Researcher: The target is a DUF2187 domain-containing protein from Vagococcus.

Target sequence: MIGVNKDNVELGEKYNCKTSLLEREFSGTIIAKYENTCIVELLSCAFEDSQKALEYNNRFVIGFNDLA

Starting binder sequence: NLKKLSPKELAKKIKKKFKTMMKGGKEQLKELFKNNYDGDFPPLVKELYSQFDSYLNKYSKKQPKVVKKLKKKADAFYKKFSSGSDAIDDLIN

Here is the predicted structure of the unmutated complex.
Amino acid sequence: MIGVNKDNVELGEKYNCKTSLLEREFSGTIIAKYENTCIVELLSCAFEDSQKALEYNNRFVIGFNDLA
Amino acid sequence: NLKKLSPKELAKKIKKKFKTMMKGGKEQLKELFKNNYDGDFPPLVKELYSQFDSYLNKYSKKQPKVVKKLKKKADAFYKKFSSGSDAIDDLIN
């Protein structure tokens, strides 16, 4: 049973997020929701990911299974 | 205390940032495909285009020629990828 899915993800809510594009997990808010993924706007990340997050405009495509 | 950029330095910064945004956007499209989330490909392409357009509009008065050139590249990106994952082979290969 997966705790986070499309039906229980809310726009504007804060989540911990996993992505292969960064070294560590990051925290962000949901700004758009699609069938399998959402757009997360970064709130905070590890220092070593700061420059890379700027390369993605601080916005990430995250599958619902990678939210916590 | 902000350091002003010359027009030449600003043009170089805009081009470099746009290139980075385009590369990062394509990487995120690849991740959608790899994760079998390609049904979300059309809305992501639209979101990425919106980000390119929004960034470029910041400089439309200061660097109109650079912005016009880069908007053509953003438009080409949208046209190429807006029909769905058929163009994904270009991203992977």

Modeller: All the structures and outcomes here are predicted, and none is measured.

Researcher: How does p.Gln51His, in the binder's second helix, compare with the starting design?

Modeller: It comes out behind in the prediction, so the starting design remains the reference. Gln51 hydrogen-bonds to target Asn57, a loop residue, and histidine keeps that bond while also resting against it. However, binder Glu47 loses its contact with target Ile39, so the cost may be indirect.

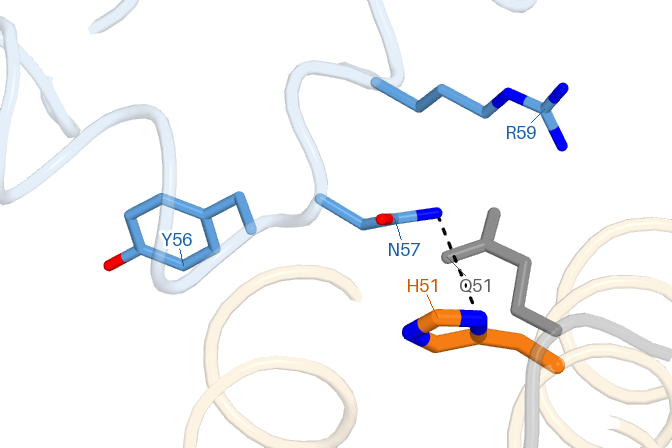
The p.Gln51His site, with the old side chain in gray, the new one in orange, and target Tyr56, Asn57 and Arg59 in blue. Only one of the repeated predictions is pictured each time, with dashes for its possible hydrogen bonds; the description keeps to bonds found in a majority of the models.

Researcher: What about p.Glu47Leu, one turn earlier in that helix?

Modeller: This mutant also falls behind. Glu47 lies against target Ile39 and forms a salt bridge with target Arg59, whereas leucine retains only the Ile39 contact. Binder Lys17 and Gln51 lose their hydrogen bonds to the target too. Leucine seems to give up the charge pairing without offering anything in return.

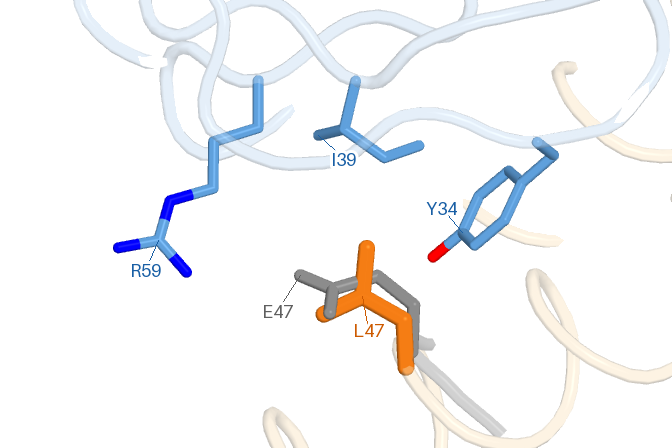
The p.Glu47Leu site with target Tyr34, Ile39 and Arg59.

Researcher: And p.Asp40His, also in the second helix?

Modeller: The prediction puts it far behind. Asp40 nestles against the target loop of Tyr34, Glu35 and Asn36, hydrogen-bonding to the backbone of Glu35, Asn36 and Thr37 and to the Thr37 side chain. With histidine, the binding arrangement cannot be modelled reliably. A small carboxylate suits a cluster of backbone amides and a hydroxyl, and a larger, mostly neutral ring probably cannot replace it.

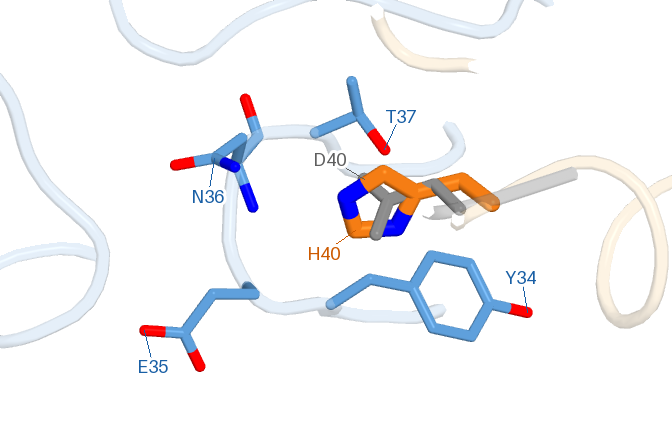
The p.Asp40His site with target Tyr34, Glu35, Asn36 and Thr37.

Researcher: How does p.Tyr37Lys fare, a turn before that?

Modeller: It comes out behind. Both side chains touch target Asn36, Thr37 and Gly63, so the contacts alone do not explain the difference. A rigid aromatic ring may cover that patch better than a flexible, charged chain.

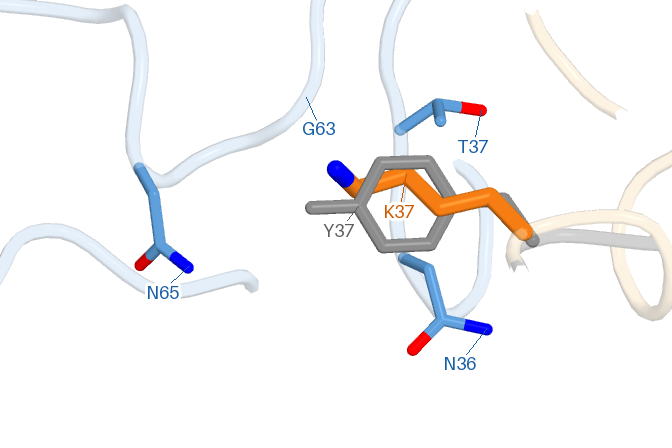
The p.Tyr37Lys site with target Asn36, Thr37, Gly63 and Asn65.

Researcher: In the binder's first helix, what does p.Leu32Asn do?

Modeller: It leaves the design behind the reference. Leu32 sits against Thr37 and Val61 on the target's strands, while asparagine only grazes them. Binder Leu44 gains a contact with target Tyr34, but that apparently does not make up for placing a polar amide where a nonpolar side chain fits.

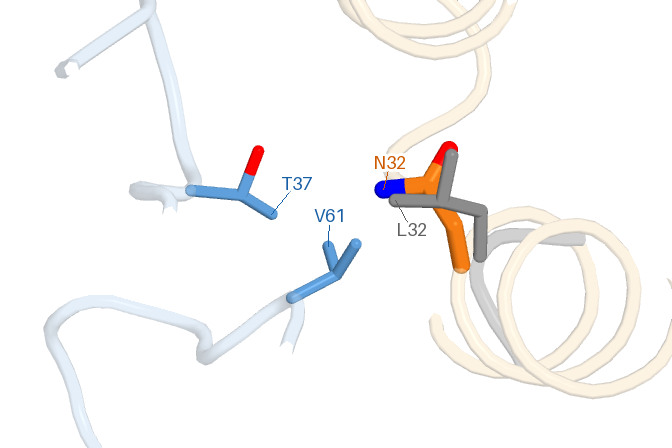
The p.Leu32Asn site with target Thr37 and Val61.

Researcher: What happens with p.Lys17Ile, in the same helix?

Modeller: The prediction is about level, and the reference stays. Lys17 hydrogen-bonds to the backbone of Leu54 in a target helix, whereas isoleucine has no lasting contact with the target. That suggests the lysine's bond contributes little.

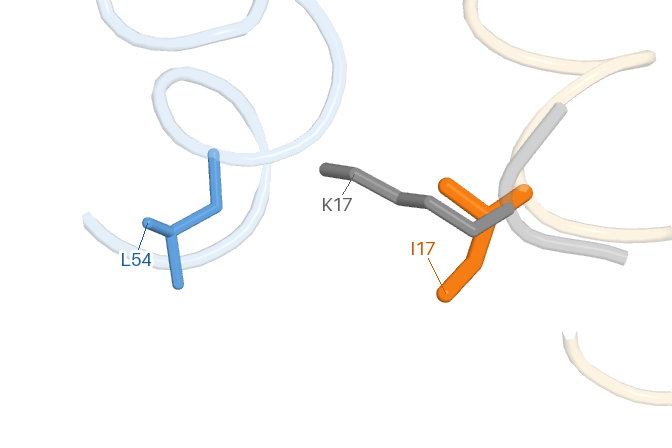
The p.Lys17Ile site with target Leu54.

Researcher: Back at binder position 32, how about p.Leu32Phe?

Modeller: That mutant ends up behind. Phenylalanine loses leucine's contacts with target Thr37 and Val61 and finds no stable replacement, although binder Gln51 now touches target Arg59. Taken with the asparagine result, this suggests the site needs a suitable shape as well as a nonpolar side chain.

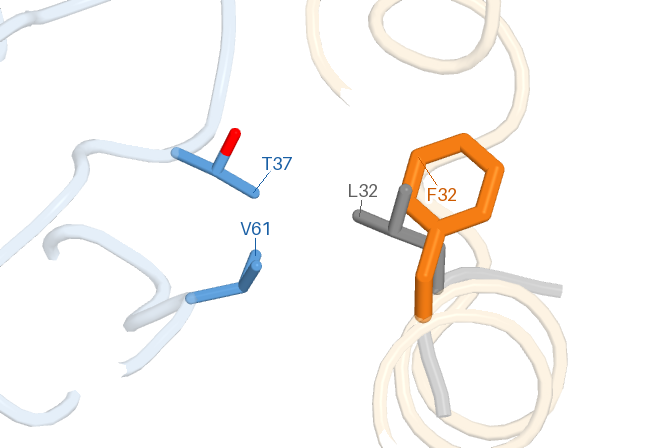
The p.Leu32Phe site with target Thr37 and Val61.

Researcher: And p.Lys17Val, in the first helix?

Modeller: It roughly ties with the reference and is not kept. Like isoleucine, valine gives up the hydrogen bond to the backbone of target Leu54 and makes no consistent contact. Short, branched side chains appear tolerated here without adding anything.

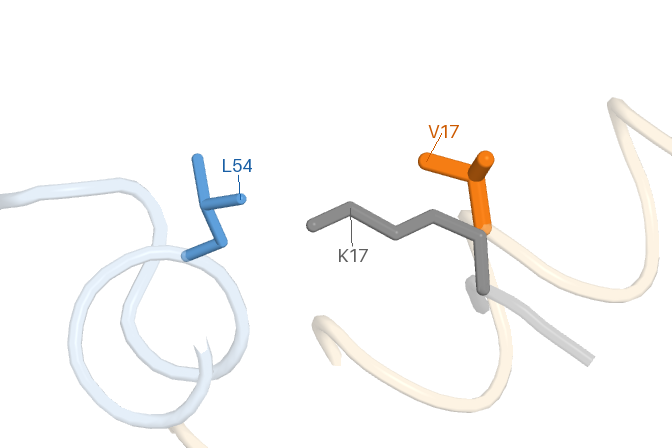
The p.Lys17Val site with target Leu54.

Researcher: What does p.Glu47Phe do in the second helix?

Modeller: It comes out ahead in the prediction and becomes the reference. The salt bridge to target Arg59 is gone, but the ring lies against that arginine, keeps the contact with target Ile39 and reaches target Ile31. A broad aromatic face suits the isoleucines and arginine's long side chain. That wider coverage of the strands plausibly repays the lost charge pairing, where leucine's does not.

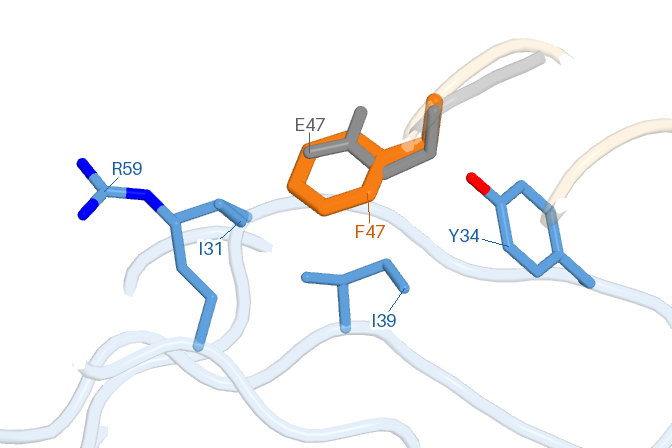
The p.Glu47Phe site with target Ile31, Tyr34, Ile39 and Arg59.

Researcher: With Phe47 in the binder, what about p.Ala76Lys in the third helix?

Modeller: The two designs are about even, so alanine stays. Neither residue has a persistent contact with the target, which probably explains why the added length and charge make little difference.

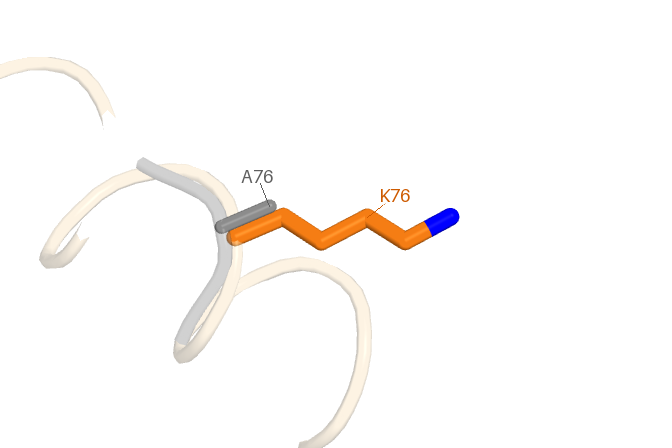
The p.Ala76Lys site, with no target residue near enough to draw.

Researcher: And p.Lys73Glu, in that same helix?

Modeller: Again the prediction is essentially unchanged, and the substitution is not adopted. The charge reverses, but neither lysine nor glutamate engages the target steadily from this position.

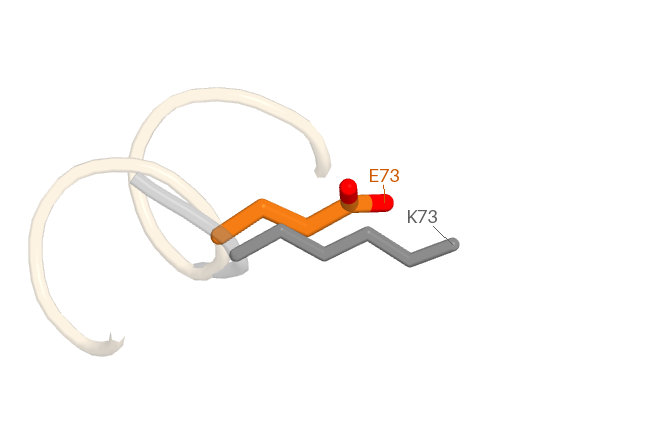
The p.Lys73Glu site, with no target residue close enough to show.

Researcher: How does p.Lys17Arg fare in the first helix?

Modeller: This mutant moves ahead, so the reference now carries Arg17 and Phe47. Lysine's hydrogen bond to the backbone of target Leu54 gives way to one from arginine to target Asn57. Arginine's longer reach and broad hydrogen-bonding tip may provide a useful link to that loop, which lysine, isoleucine and valine do not make.

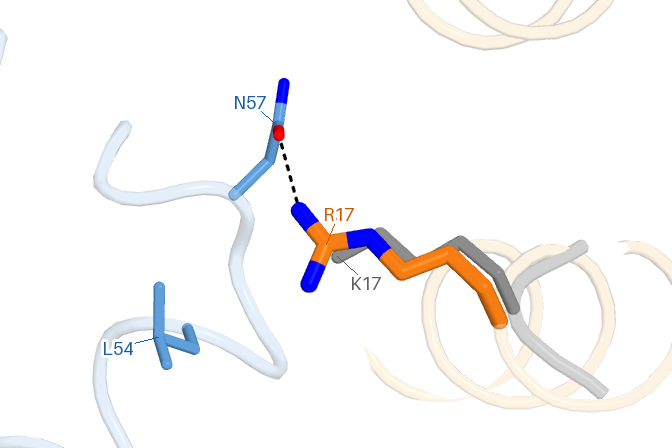
The p.Lys17Arg site with target Leu54 and Asn57.

Researcher: On that background, what about p.Gln51Asp in the second helix?

Modeller: It lands behind, and glutamine stays. Gln51 both touches and hydrogen-bonds to target Asn57. Aspartate keeps a hydrogen bond there but leans against target Arg59 instead, forming a salt bridge, while binder Glu31 loses contact with target Leu21. The lost packing may outweigh the new charge pair.

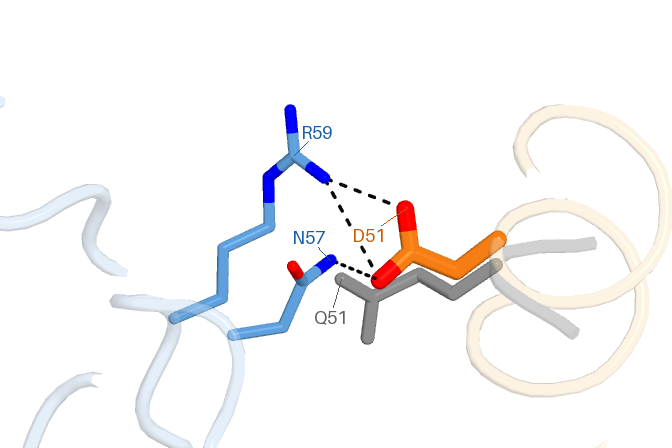
The p.Gln51Asp site with target Asn57 and Arg59.

Researcher: What is the effect of p.Glu31Met, in the first helix?

Modeller: It comes out about level and is not carried forward. Glu31 hydrogen-bonds to Ser20 and rests against Leu21 in a target loop. Methionine keeps only the Leu21 contact, and binder Gln28 loses touch with target Phe60. Either those losses matter little, or methionine's nonpolar match with leucine offsets them.

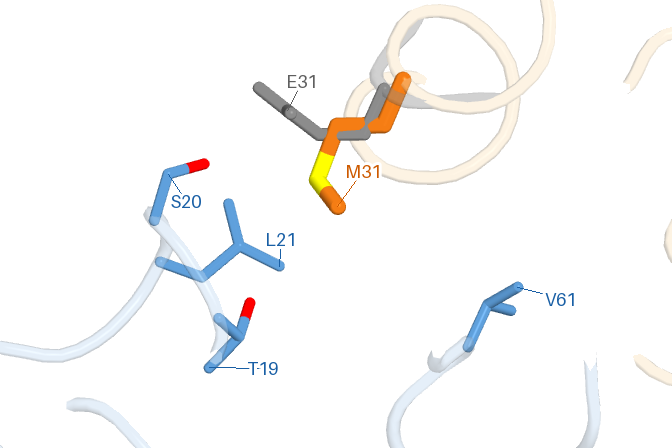
The p.Glu31Met site with target Thr19, Ser20, Leu21 and Val61.

Researcher: And p.Phe47Tyr, in the second helix?

Modeller: The prediction places it behind, so Phe47 remains. Tyrosine still touches target Ile39 and gains a hydrogen bond to target Arg59, but it loses phenylalanine's close fit against Ile31 and Arg59. Accommodating the hydroxyl may shift the ring away from the surface it otherwise covers.

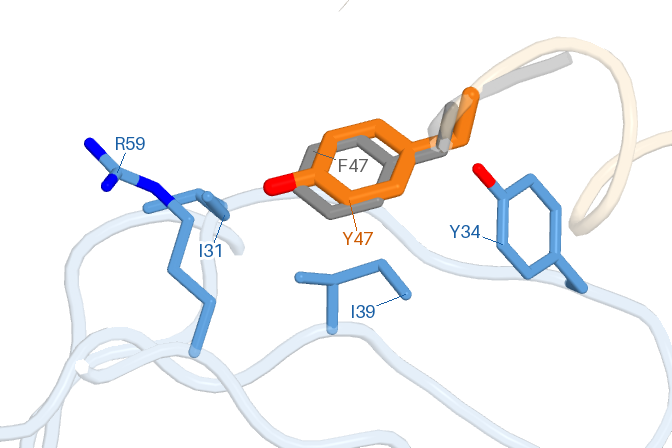
The p.Phe47Tyr site with target Ile31, Tyr34, Ile39 and Arg59.

Researcher: How about p.Leu44Phe, a turn earlier?

Modeller: It comes out ahead and becomes the reference. Leu44 touches target Val61, and phenylalanine keeps that contact while extending to target Ile39. Since binder Phe47 also meets Ile39, the rings probably form a more continuous nonpolar cover over the target's strands.

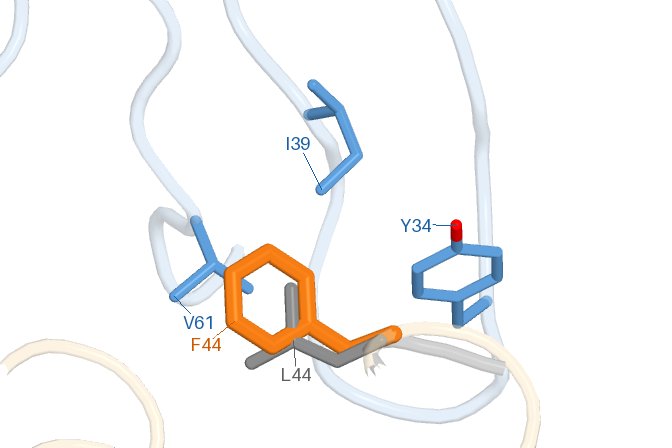
The p.Leu44Phe site with target Tyr34, Ile39 and Val61.

Researcher: Which design is best overall?

Modeller: The one combining p.Glu47Phe, p.Lys17Arg and p.Leu44Phe. It comes out far ahead of the starting design in the prediction, with a confidently modelled interface. In this complex, binder Arg17 hydrogen-bonds both to target Asn57 and to the backbone of target Leu54.

Final binder sequence: NLKKLSPKELAKKIKKRFKTMMKGGKEQLKELFKNNYDGDFPPFVKFLYSQFDSYLNKYSKKQPKVVKKLKKKADAFYKKFSSGSDAIDDLIN

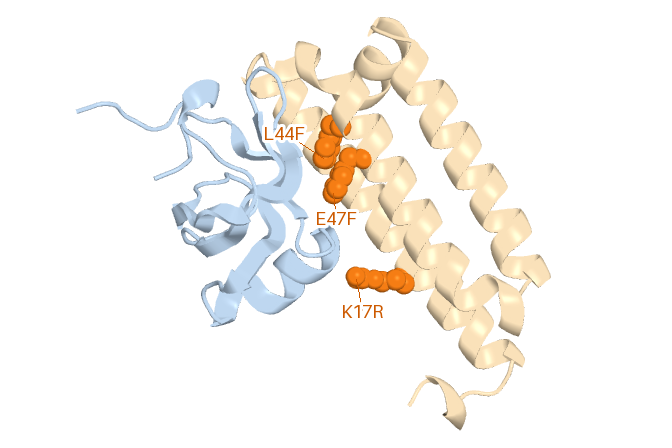
The whole final complex, with the target in pale blue, the binder in pale orange and the side chains that differ from the start as orange spheres.

Researcher: So what does this target want from a binder?

Modeller: The predictions favor nonpolar coverage of its strands, flanked by well-placed hydrogen bonds. Phenylalanines at binder positions 44 and 47 together cover target Ile31, Ile39, Arg59 and Val61. Binder position 32 does best with leucine among the residues tried, so aromatic bulk seems useful only where it actually meets the target.

Among the binder's polar residues, Asp40 looks especially important, with its small carboxylate held against the target backbone from Glu35 to Thr37. The predictions also favor tyrosine nearby at binder position 37, and arginine at 17 and glutamine at 51 to engage target Asn57. Binder Gln28 hydrogen-bonds to the backbone of target Arg59 and Val61, and binder Pro43 sits against target Tyr34, but no mutant tests either. Binder position 31 accepts glutamate or methionine, and the charge changes at 73 and 76 have little effect.

In the binder, the predictions argue most strongly against histidine at 40, and also against lysine at 37, asparagine or phenylalanine at 32, leucine or tyrosine at 47, and histidine or aspartate at 51. As the Tyr47 and Asp51 mutants suggest, a new hydrogen bond or salt bridge to target Arg59 is a poor trade when existing packing is lost along the way.